# A helical minibinder against the flavin prenyltransferase UbiX

The starting design is a 65-residue minibinder that lays two helices against its target, the flavin prenyltransferase UbiX.

Target sequence: MVRRLIIGISGASGFQYGVKALELLRAQDVETHLVVSKGAEMARASETAYARDEVYALADFVHPIGNIGACIASGTFKTDGMLVAPCSMRTLASVAHGFGDNLLTRAADVVLKERRRLVLMVRETPLNLAHLDNMKRVTEMGGVVFPPVPAMYRKPQTADDIVAHSVAHALSLFGIDTPDSAEWQGMAD

Starting design: SEKEARQRLIRELNEMLDRLDEIDKEAMKAAARGEETEEAKAAYERRHHRKKRLKRELFEALKAQ

The predicted pose of the binder on its target:
Amino acid sequence: MVRRLIIGISGASGFQYGVKALELLRAQDVETHLVVSKGAEMARASETAYARDEVYALADFVHPIGNIGACIASGTFKTDGMLVAPCSMRTLASVAHGFGDNLLTRAADVVLKERRRLVLMVRETPLNLAHLDNMKRVTEMGGVVFPPVPAMYRKPQTADDIVAHSVAHALSLFGIDTPDSAEWQGMAD
Amino acid sequence: SEKEARQRLIRELNEMLDRLDEIDKEAMKAAARGEETEEAKAAYERRHHRKKRLKRELFEALKAQ
């Protein structure tokens, strides 16, 4: 059976988290379905050197944010779930309250109602009460709130090391083990 | 030349991937409607693995530019 994962990129700082997920998944036997919000496109253009076509080429299928009729908007299209990386506070709020007014939030809503794994790499600091309430609500709904905090115990040498480790860990929650998801091997070697 | 052969390979890989993607677009519509047969699932899986191999080859050809 083909494993399918939906990758959503929303308009929070950290567009490279979504790109890293696509890069790591290319080596896996996983069909990727990408949705990029308008806010994420603006963040890509203003904060990164990634060309849009460069990013889109990493995914198996790209679905425009406005295409509410896409296959990933239907619960009968079987997937293993959805990773939103990064997840903006706007996207978090929409998911927490069932507002599926674009394809990204609709796909997340479908994933939750089908009891599939939804992982939101929420990116905001500091947090206010509304942010915390929305995270609690999504958790009660069965979503996984995954702030991409650095795992300094892995002794990262670059920002990319931090990003890769966080994304690899998030992907492991779908049962997808990548080279960067390996745990401490012990002190031998 | 080696450059011309690489460009031909890139074009051919993209054309094959485009054809496979067109077939899969129709298969995904059927799946979304709950109309996917076991035979269609198996065919989809074979196309998925074929596309993964072609995409690896395409990526390597593009890196060599």
């Amino acid at each position: 059976m083909v494993r399918r994962l939906i990758i959503g990129i929303s308009g929070a700082s950290g567009f490279q988290y979504g790109v890293k997920a696509l890069e790591l998944l290319r080596a896996q036997d996983v069909e990727t379905h990408l949705v990029v919000s308008k806010g994420a496109e603006m963040a890509r253009a203003s904060e990164t050197a990634y060309a849009r076509d460069e990013v889109y080429a990493l995914a198996d299928f790209v679905h425009p944010i406005g295409n509410i009729g896409a296959c990933i908007a239907s619960g009968t299209f079987k997937t293993d779930g959805m990773l939103v990386a990064p997840c903006s506070m706007r996207t978090l709020a929409s998911v927490a309250h069932g507002f599926g007014d674009n394809l990204l939030t609709r796909a997340a809503d479908v994933v939750l109602k089908e009891r599939r794994r939804l992982v939101l790499m929420v990116r905001e600091t500091p947090l206010n009460l509304a942010h915390l309430d929305n995270m609690k609500r999504v958790t009660e709904m069965g979503g996984v709130v995954f702030p991409p905090v650095p795992a300094m115990y892995r002794k990262p040498q670059t920002a990319d090391d931090i990003v890769a480790h966080s994304v690899a860990h998030a992907l492991s929650l779908f049962g997808i083990d990548t080279p960067d998801s390996a745990e401490w091997q012990g002190m031998a070697d | 030349s080696e450059k011309e052969a690489r460009q031909r390979l890139i074009r051919e890989l993209n054309e094959m991937l485009d054809r496979l993607d067109e077939i899969d677009k129709e298969a995904m519509k059927a799946a979304a409607r709950g109309e996917e047969t076991e035979e269609a699932k198996a065919a989809y899986e074979r196309r998925h693995h074929r596309k993964k191999r072609l995409k690896r080859e395409l990526f390597e050809a593009l890196k060599a530019q």

On the binder's first helix, Asp24, Met28, Ala31 and Ala32 cover a hydrophobic patch formed by target Phe61, Cys71 and Phe77. On the second, Tyr44, Glu45 and His48 gather around the target's N-terminus and its Asp29 and Glu31. Further along, binder Lys52 and Lys55 form salt bridges with target Asp60, and binder Phe59 rests against target Arg26.

All structures here are computed, and every effect on binding is judged from a model's assessment of the interface rather than measured.

## 1. p.His48Leu

Predicted affinity is far lower with p.His48Leu. Binder His48 lies against target Val2 and Glu31 and hydrogen-bonds to Asp29, whereas the mutant cannot be placed reliably. Leucine has no polar group, so it is probably a poor neighbour for two carboxylates. The starting design is kept.

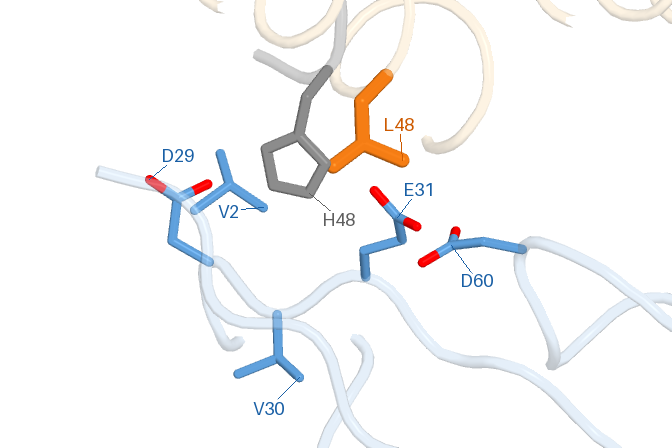
The p.His48Leu change, with the old side chain in gray, the new one in orange and target Val2, Asp29, Val30, Glu31 and Asp60 in blue. These views use one predicted model apiece and draw its polar contacts as dashes; the description keeps to bonds found in a majority of the models.

## 2. p.Ala32Leu

The p.Ala32Leu change is predicted to be tolerated, ranking about level with the start. Binder Ala32 touches target Cys71 and makes backbone hydrogen bonds to Ser74 and Thr76; leucine instead leans on Thr76 and Phe77. Elsewhere, binder Met28 loses target Cys71 and binder Tyr44 gains a hydrogen bond to target Arg4, among other shifts. Gains and losses seem to cancel, and the change is not adopted.

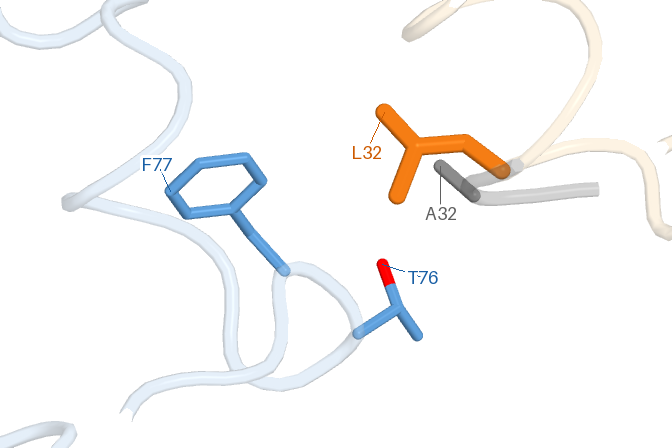
The p.Ala32Leu change beside target Thr76 and Phe77, with the old binder laid onto the new pose.

## 3. p.Glu45Arg

The p.Glu45Arg mutant ranks far lower than the start and is dropped. Binder Glu45 contacts target Met1 and Val2 and hydrogen-bonds to the Met1 backbone. Arginine reverses the charge and replaces an acceptor with a donor, which may be why no dependable binding mode emerges.

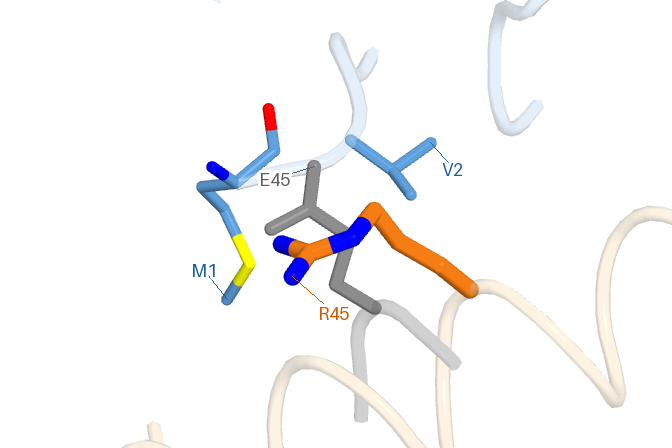
The p.Glu45Arg change with target Met1 and Val2.

## 4. p.Glu45Met

At the same position, p.Glu45Met is predicted to be severely damaging, and the binder's placement becomes uncertain. Methionine could supply nonpolar contact with target Val2 but cannot reproduce glutamate's hydrogen bond to Met1. This suggests that, in the starting design, losing the polar end is costly even without a charge reversal. Glutamate stays.

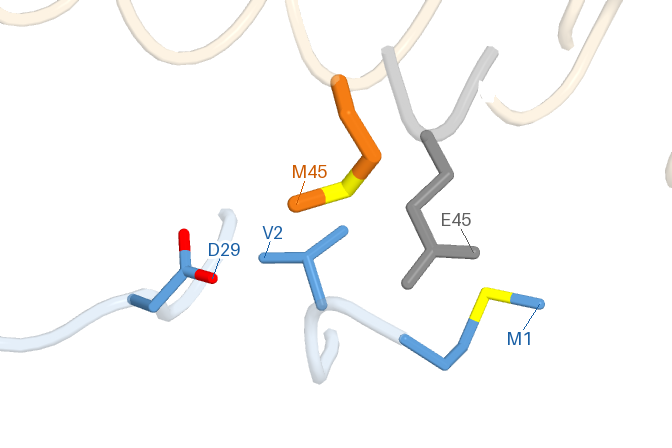
The p.Glu45Met change with target Met1, Val2 and Asp29.

## 5. p.Tyr44Phe

With p.Tyr44Phe, predicted affinity is much lower. Binder Tyr44 sits among target Val2, Arg4 and Glu31 and hydrogen-bonds to Glu31. Phenylalanine lacks only the hydroxyl, yet the mutant finds no convincing position, which points to that hydrogen bond as an anchor. Tyrosine is retained.

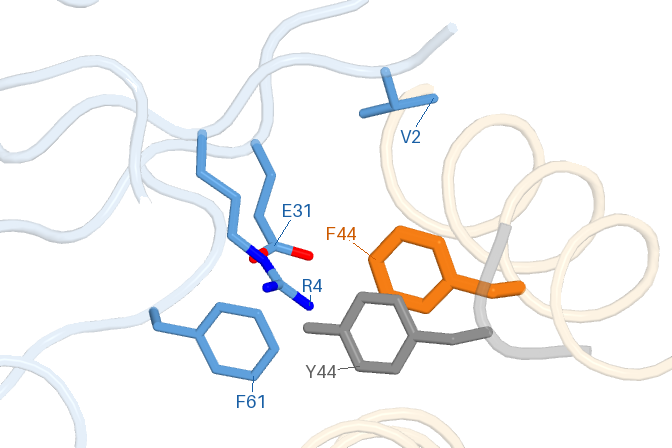
The p.Tyr44Phe change among target Val2, Arg4, Glu31 and Phe61.

## 6. p.Glu45Val

The p.Glu45Val mutant ranks much lower than the start and is set aside. Its modelled complex is too uncertain to read. Short and nonpolar, valine shares with arginine and methionine an inability to stand in for glutamate at the target Met1 backbone, a plausible common cause.

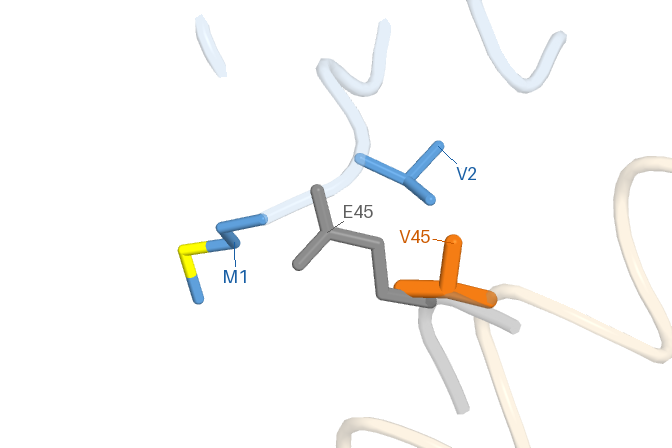
The p.Glu45Val change next to target Met1 and Val2.

## 7. p.Tyr44Ile

The p.Tyr44Ile change is predicted to be highly damaging and is not kept. Isoleucine removes both the ring that meets target Val2 and Arg4 and the hydroxyl that bonds to Glu31, and no reliable placement remains. As with phenylalanine, hydrophobicity alone appears insufficient.

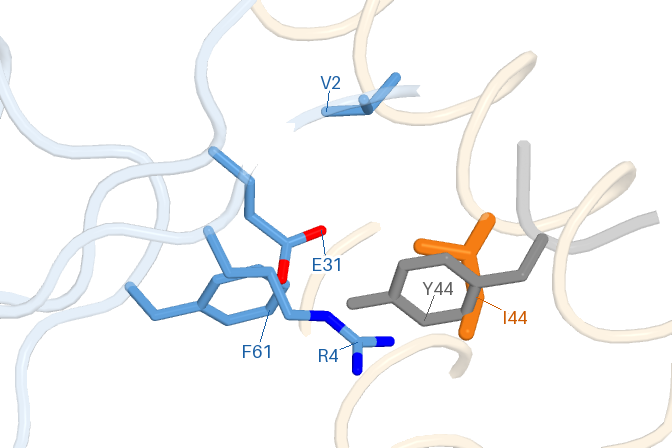
The p.Tyr44Ile change among target Val2, Arg4, Glu31 and Phe61.

## 8. p.Ala31Leu

Predicted affinity is far lower for p.Ala31Leu, so alanine stays. Binder Ala31 touches target Phe77, while the mutant has no trustworthy docking. There may be too little room here for a larger side chain, although the adjacent binder position 32 accepts the same one.

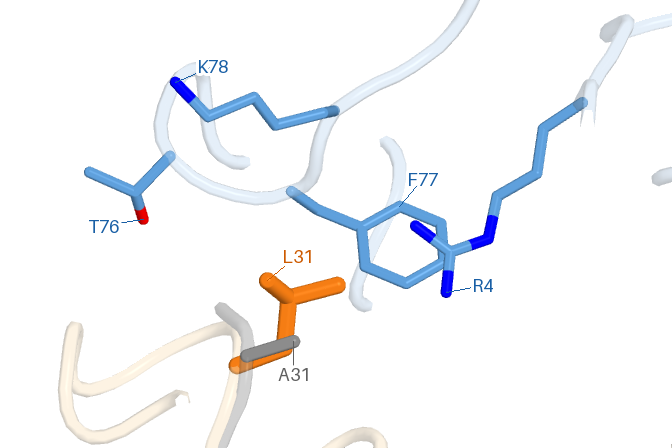
The p.Ala31Leu mutant laid onto the earlier design's pose, with target Arg4, Thr76, Phe77 and Lys78.

## 9. p.Ala30Val

The p.Ala30Val mutant ranks far higher and becomes the best design so far. Neither alanine nor valine at binder position 30 makes lasting contact with the target, so contacts do not explain the gain. An indirect effect on how the binder's helices sit is possible, but unproven.

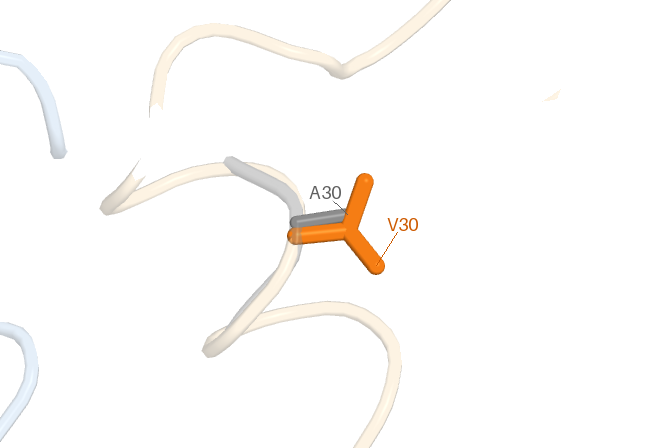
The p.Ala30Val change, with no target residue close enough to be drawn.

## 10. p.Met28Trp

Added to the Val30 design, p.Met28Trp is predicted to be advantageous and is carried forward. In this background binder Met28 touches target His33, Phe61, Cys71 and Phe77, and tryptophan meets the same residues. Its broad, rigid ring probably covers this largely aromatic patch more fully.

The surroundings also adjust. Binder Tyr44 gains a hydrogen bond to target Arg4, and binder Lys52 gains a salt bridge with target Asp60 relative to the Val30 design. Binder Ala31 loses target Phe77, and binder Ala32 loses target Cys71 and Ser74.

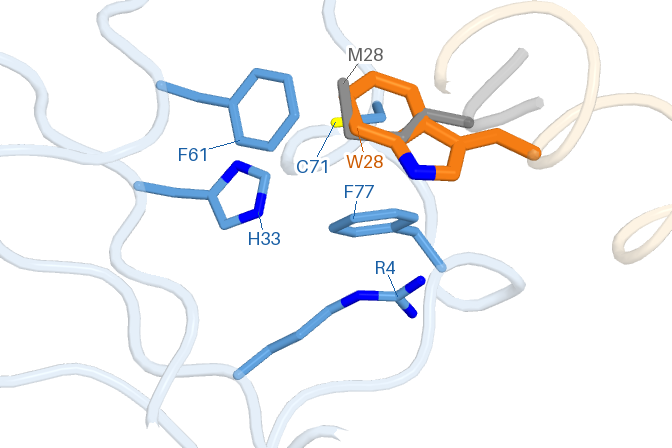
The p.Met28Trp change with target Arg4, His33, Phe61, Cys71 and Phe77.

## 11. p.Lys55Arg

Against the best design so far, p.Lys55Arg ranks far lower. Binder Lys55 lies along target Ala57 and Asp60 and hydrogen-bonds to the Ala59 backbone. Arginine contacts Ala59 and Asp60 and bonds to both backbones, but leaves Ala57. These differences do not readily explain so large a drop, though positive charge alone is evidently not enough. Lysine stays.

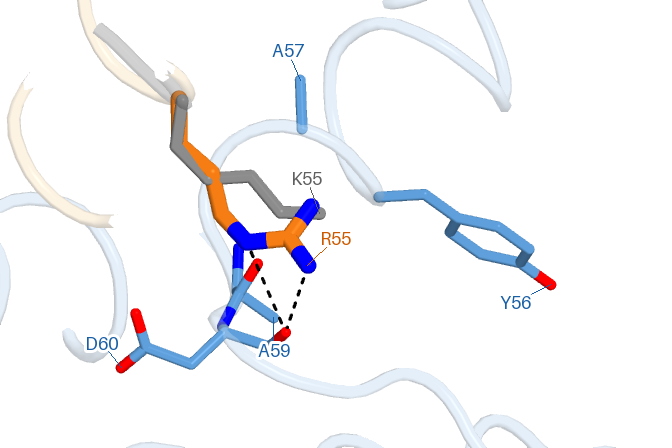
The p.Lys55Arg change with target Tyr56, Ala57, Ala59 and Asp60.

## 12. p.Phe59Asn

The p.Phe59Asn change gives a much lower predicted affinity and is discarded. In the best design so far, binder Phe59 covers Glu54, Ala57 and Leu58 on a target helix. With asparagine the placement becomes doubtful, probably because a small amide cannot replace the ring against this mostly nonpolar surface.

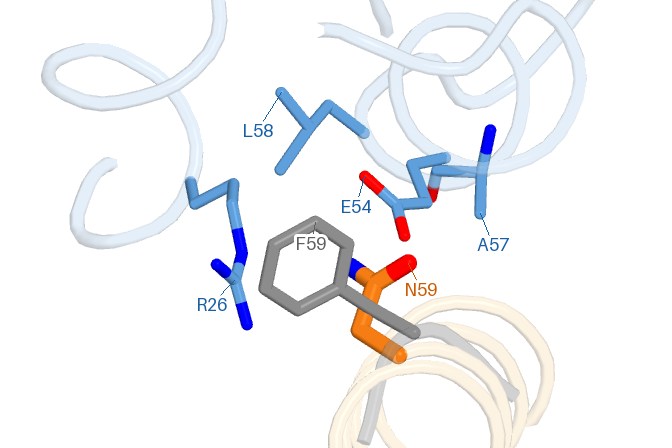
The p.Phe59Asn mutant laid onto the earlier design's pose, with target Arg26, Glu54, Ala57 and Leu58.

## 13. p.Tyr44Phe

Repeated with Val30 and Trp28 in the binder, p.Tyr44Phe is again predicted to be severely damaging. Binder Tyr44 now hydrogen-bonds to both target Arg4 and Glu31, and without its hydroxyl the complex cannot be modelled with confidence. The gains elsewhere apparently do not make this anchor dispensable, and tyrosine remains.

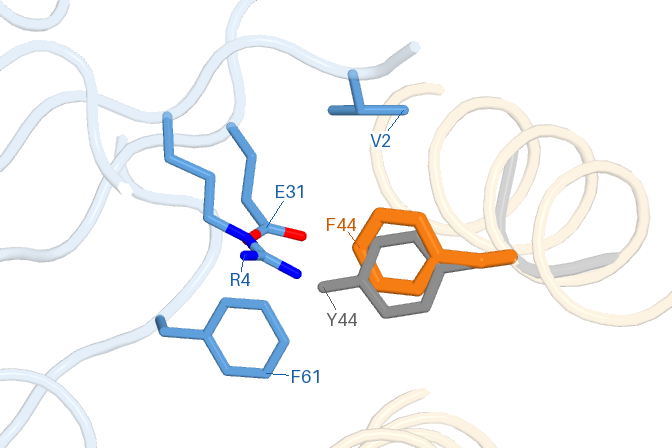
The p.Tyr44Phe mutant laid onto the earlier design's pose, with target Val2, Arg4, Glu31 and Phe61.

## 14. p.Glu45Gln

Predicted affinity is essentially unchanged by p.Glu45Gln, which is not adopted. Binder Glu45 now touches target Val2 without its earlier bond to Met1, and glutamine keeps that contact. The negative charge seems unnecessary here. The tolerance could reflect glutamine's similar shape and polarity, or a design that now depends less on this position.

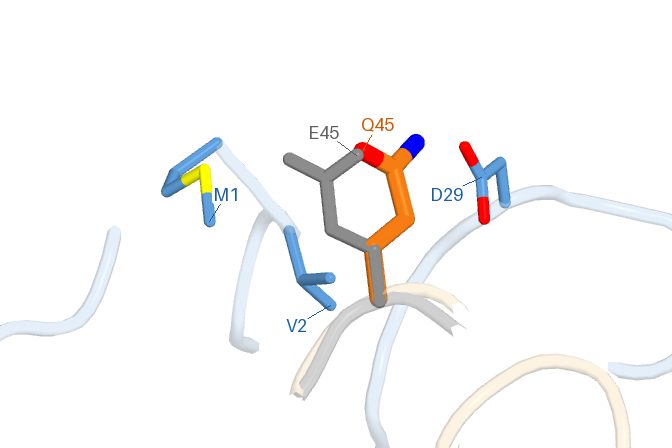
The p.Glu45Gln change with target Met1, Val2 and Asp29.

## 15. p.Trp28Arg

The p.Trp28Arg mutant ranks lower, so tryptophan is kept. Arginine still reaches target Cys71 and Phe77 but gives up His33 and Phe61. Binder Asp21 also loses target Phe61, while binder Lys51 gains contact with target Asp60. A slender, charged side chain probably covers the aromatic patch less well than an indole.

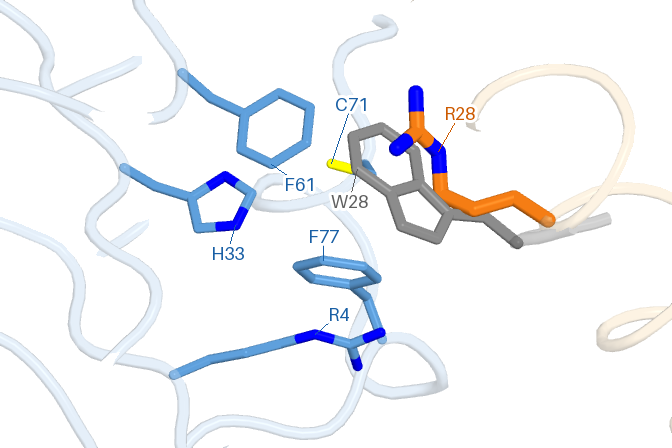
The p.Trp28Arg change with target Arg4, His33, Phe61, Cys71 and Phe77.

## 16. p.Lys51Arg

Predicted affinity is higher with p.Lys51Arg, which joins Val30 and Trp28 in the best design so far. Binder Lys51 only grazes target Phe61, whereas arginine settles against both Asp60 and Phe61. Its flat, positive guanidinium group plausibly suits an acid beside an aromatic ring. Elsewhere, binder Tyr44 gains contact with target Val2, and binder Asp21 loses target Phe61. The contrast with binder position 55 shows how much a conservative change depends on its surroundings.

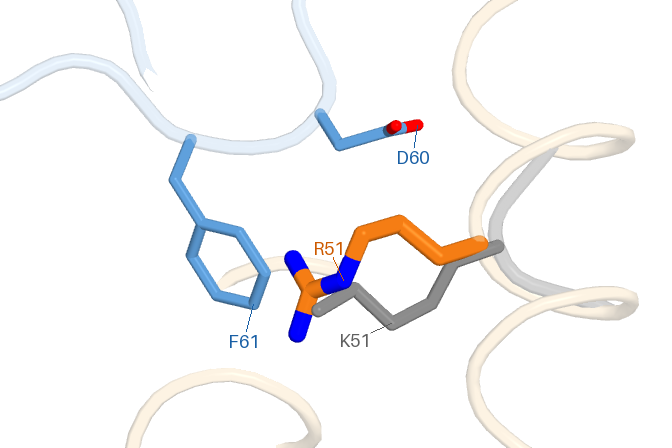
The p.Lys51Arg change beside target Asp60 and Phe61.

## 17. p.Glu45Tyr

The p.Glu45Tyr change is predicted to be tolerated, with no clear gain, and is not carried forward. Binder Glu45 touches target Val2 and sits near the like charge of target Asp29. Tyrosine keeps the Val2 contact and also touches and hydrogen-bonds to Asp29. The contacts do not explain why this apparently better match ranks about the same.

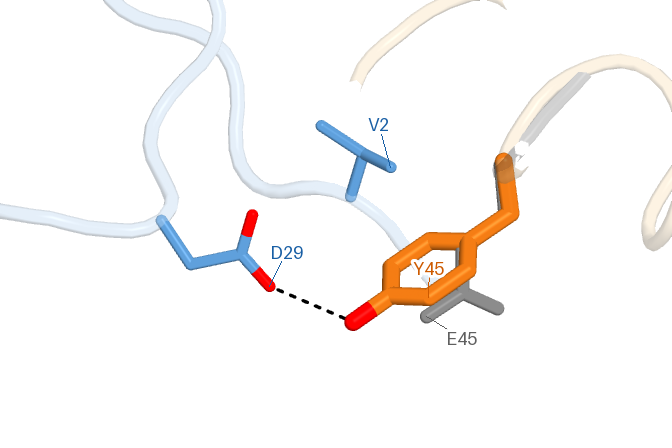
The p.Glu45Tyr change beside target Val2 and Asp29.

## The final design and what the target wants

The best design overall is p.Met28Trp/p.Ala30Val/p.Lys51Arg. It ranks far higher than the start, and its interface is predicted with confidence.

Final design: SEKEARQRLIRELNEMLDRLDEIDKEAWKVAARGEETEEAKAAYERRHHRRKRLKRELFEALKAQ

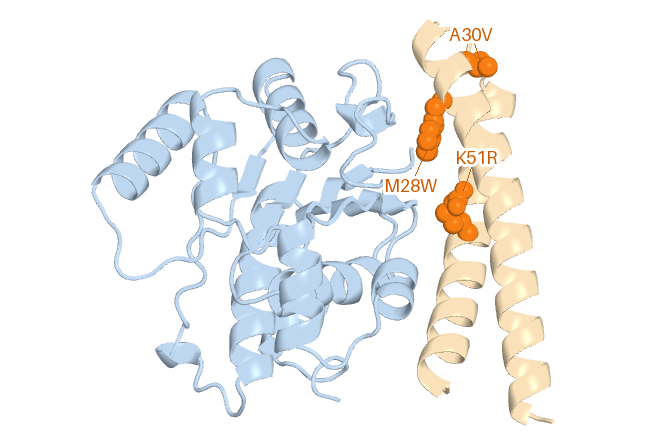
The whole final complex, with the target in pale blue, the binder in pale orange and the side chains that differ from the start as orange spheres.

The predictions favor a binder that combines aromatic cover with well-placed polar groups. Tryptophan at binder position 28 covers target His33, Phe61, Cys71 and Phe77, and phenylalanine at 59 covers the target helix around Ala57 and Leu58. Binder positions 44 and 48 call for rings that also form hydrogen bonds: tyrosine for target Arg4 and Glu31, and histidine for target Asp29. Around target Asp60, the favored binder residues are arginine at 51 and lysine at 55, alongside the salt bridge from Lys52, which is never varied. Valine at binder position 30 brings a large predicted gain without steady contact.

The predictions argue against purely hydrophobic replacements at binder positions 44 and 48, leucine at 31, asparagine at 59, and arginine at 28 or 55. Position 32 tolerates leucine in the starting design. At position 45, glutamate, glutamine and tyrosine, all able to accept a hydrogen bond, are the safer choices, although arginine, methionine and valine are tested, and strongly disfavored, only in the starting design.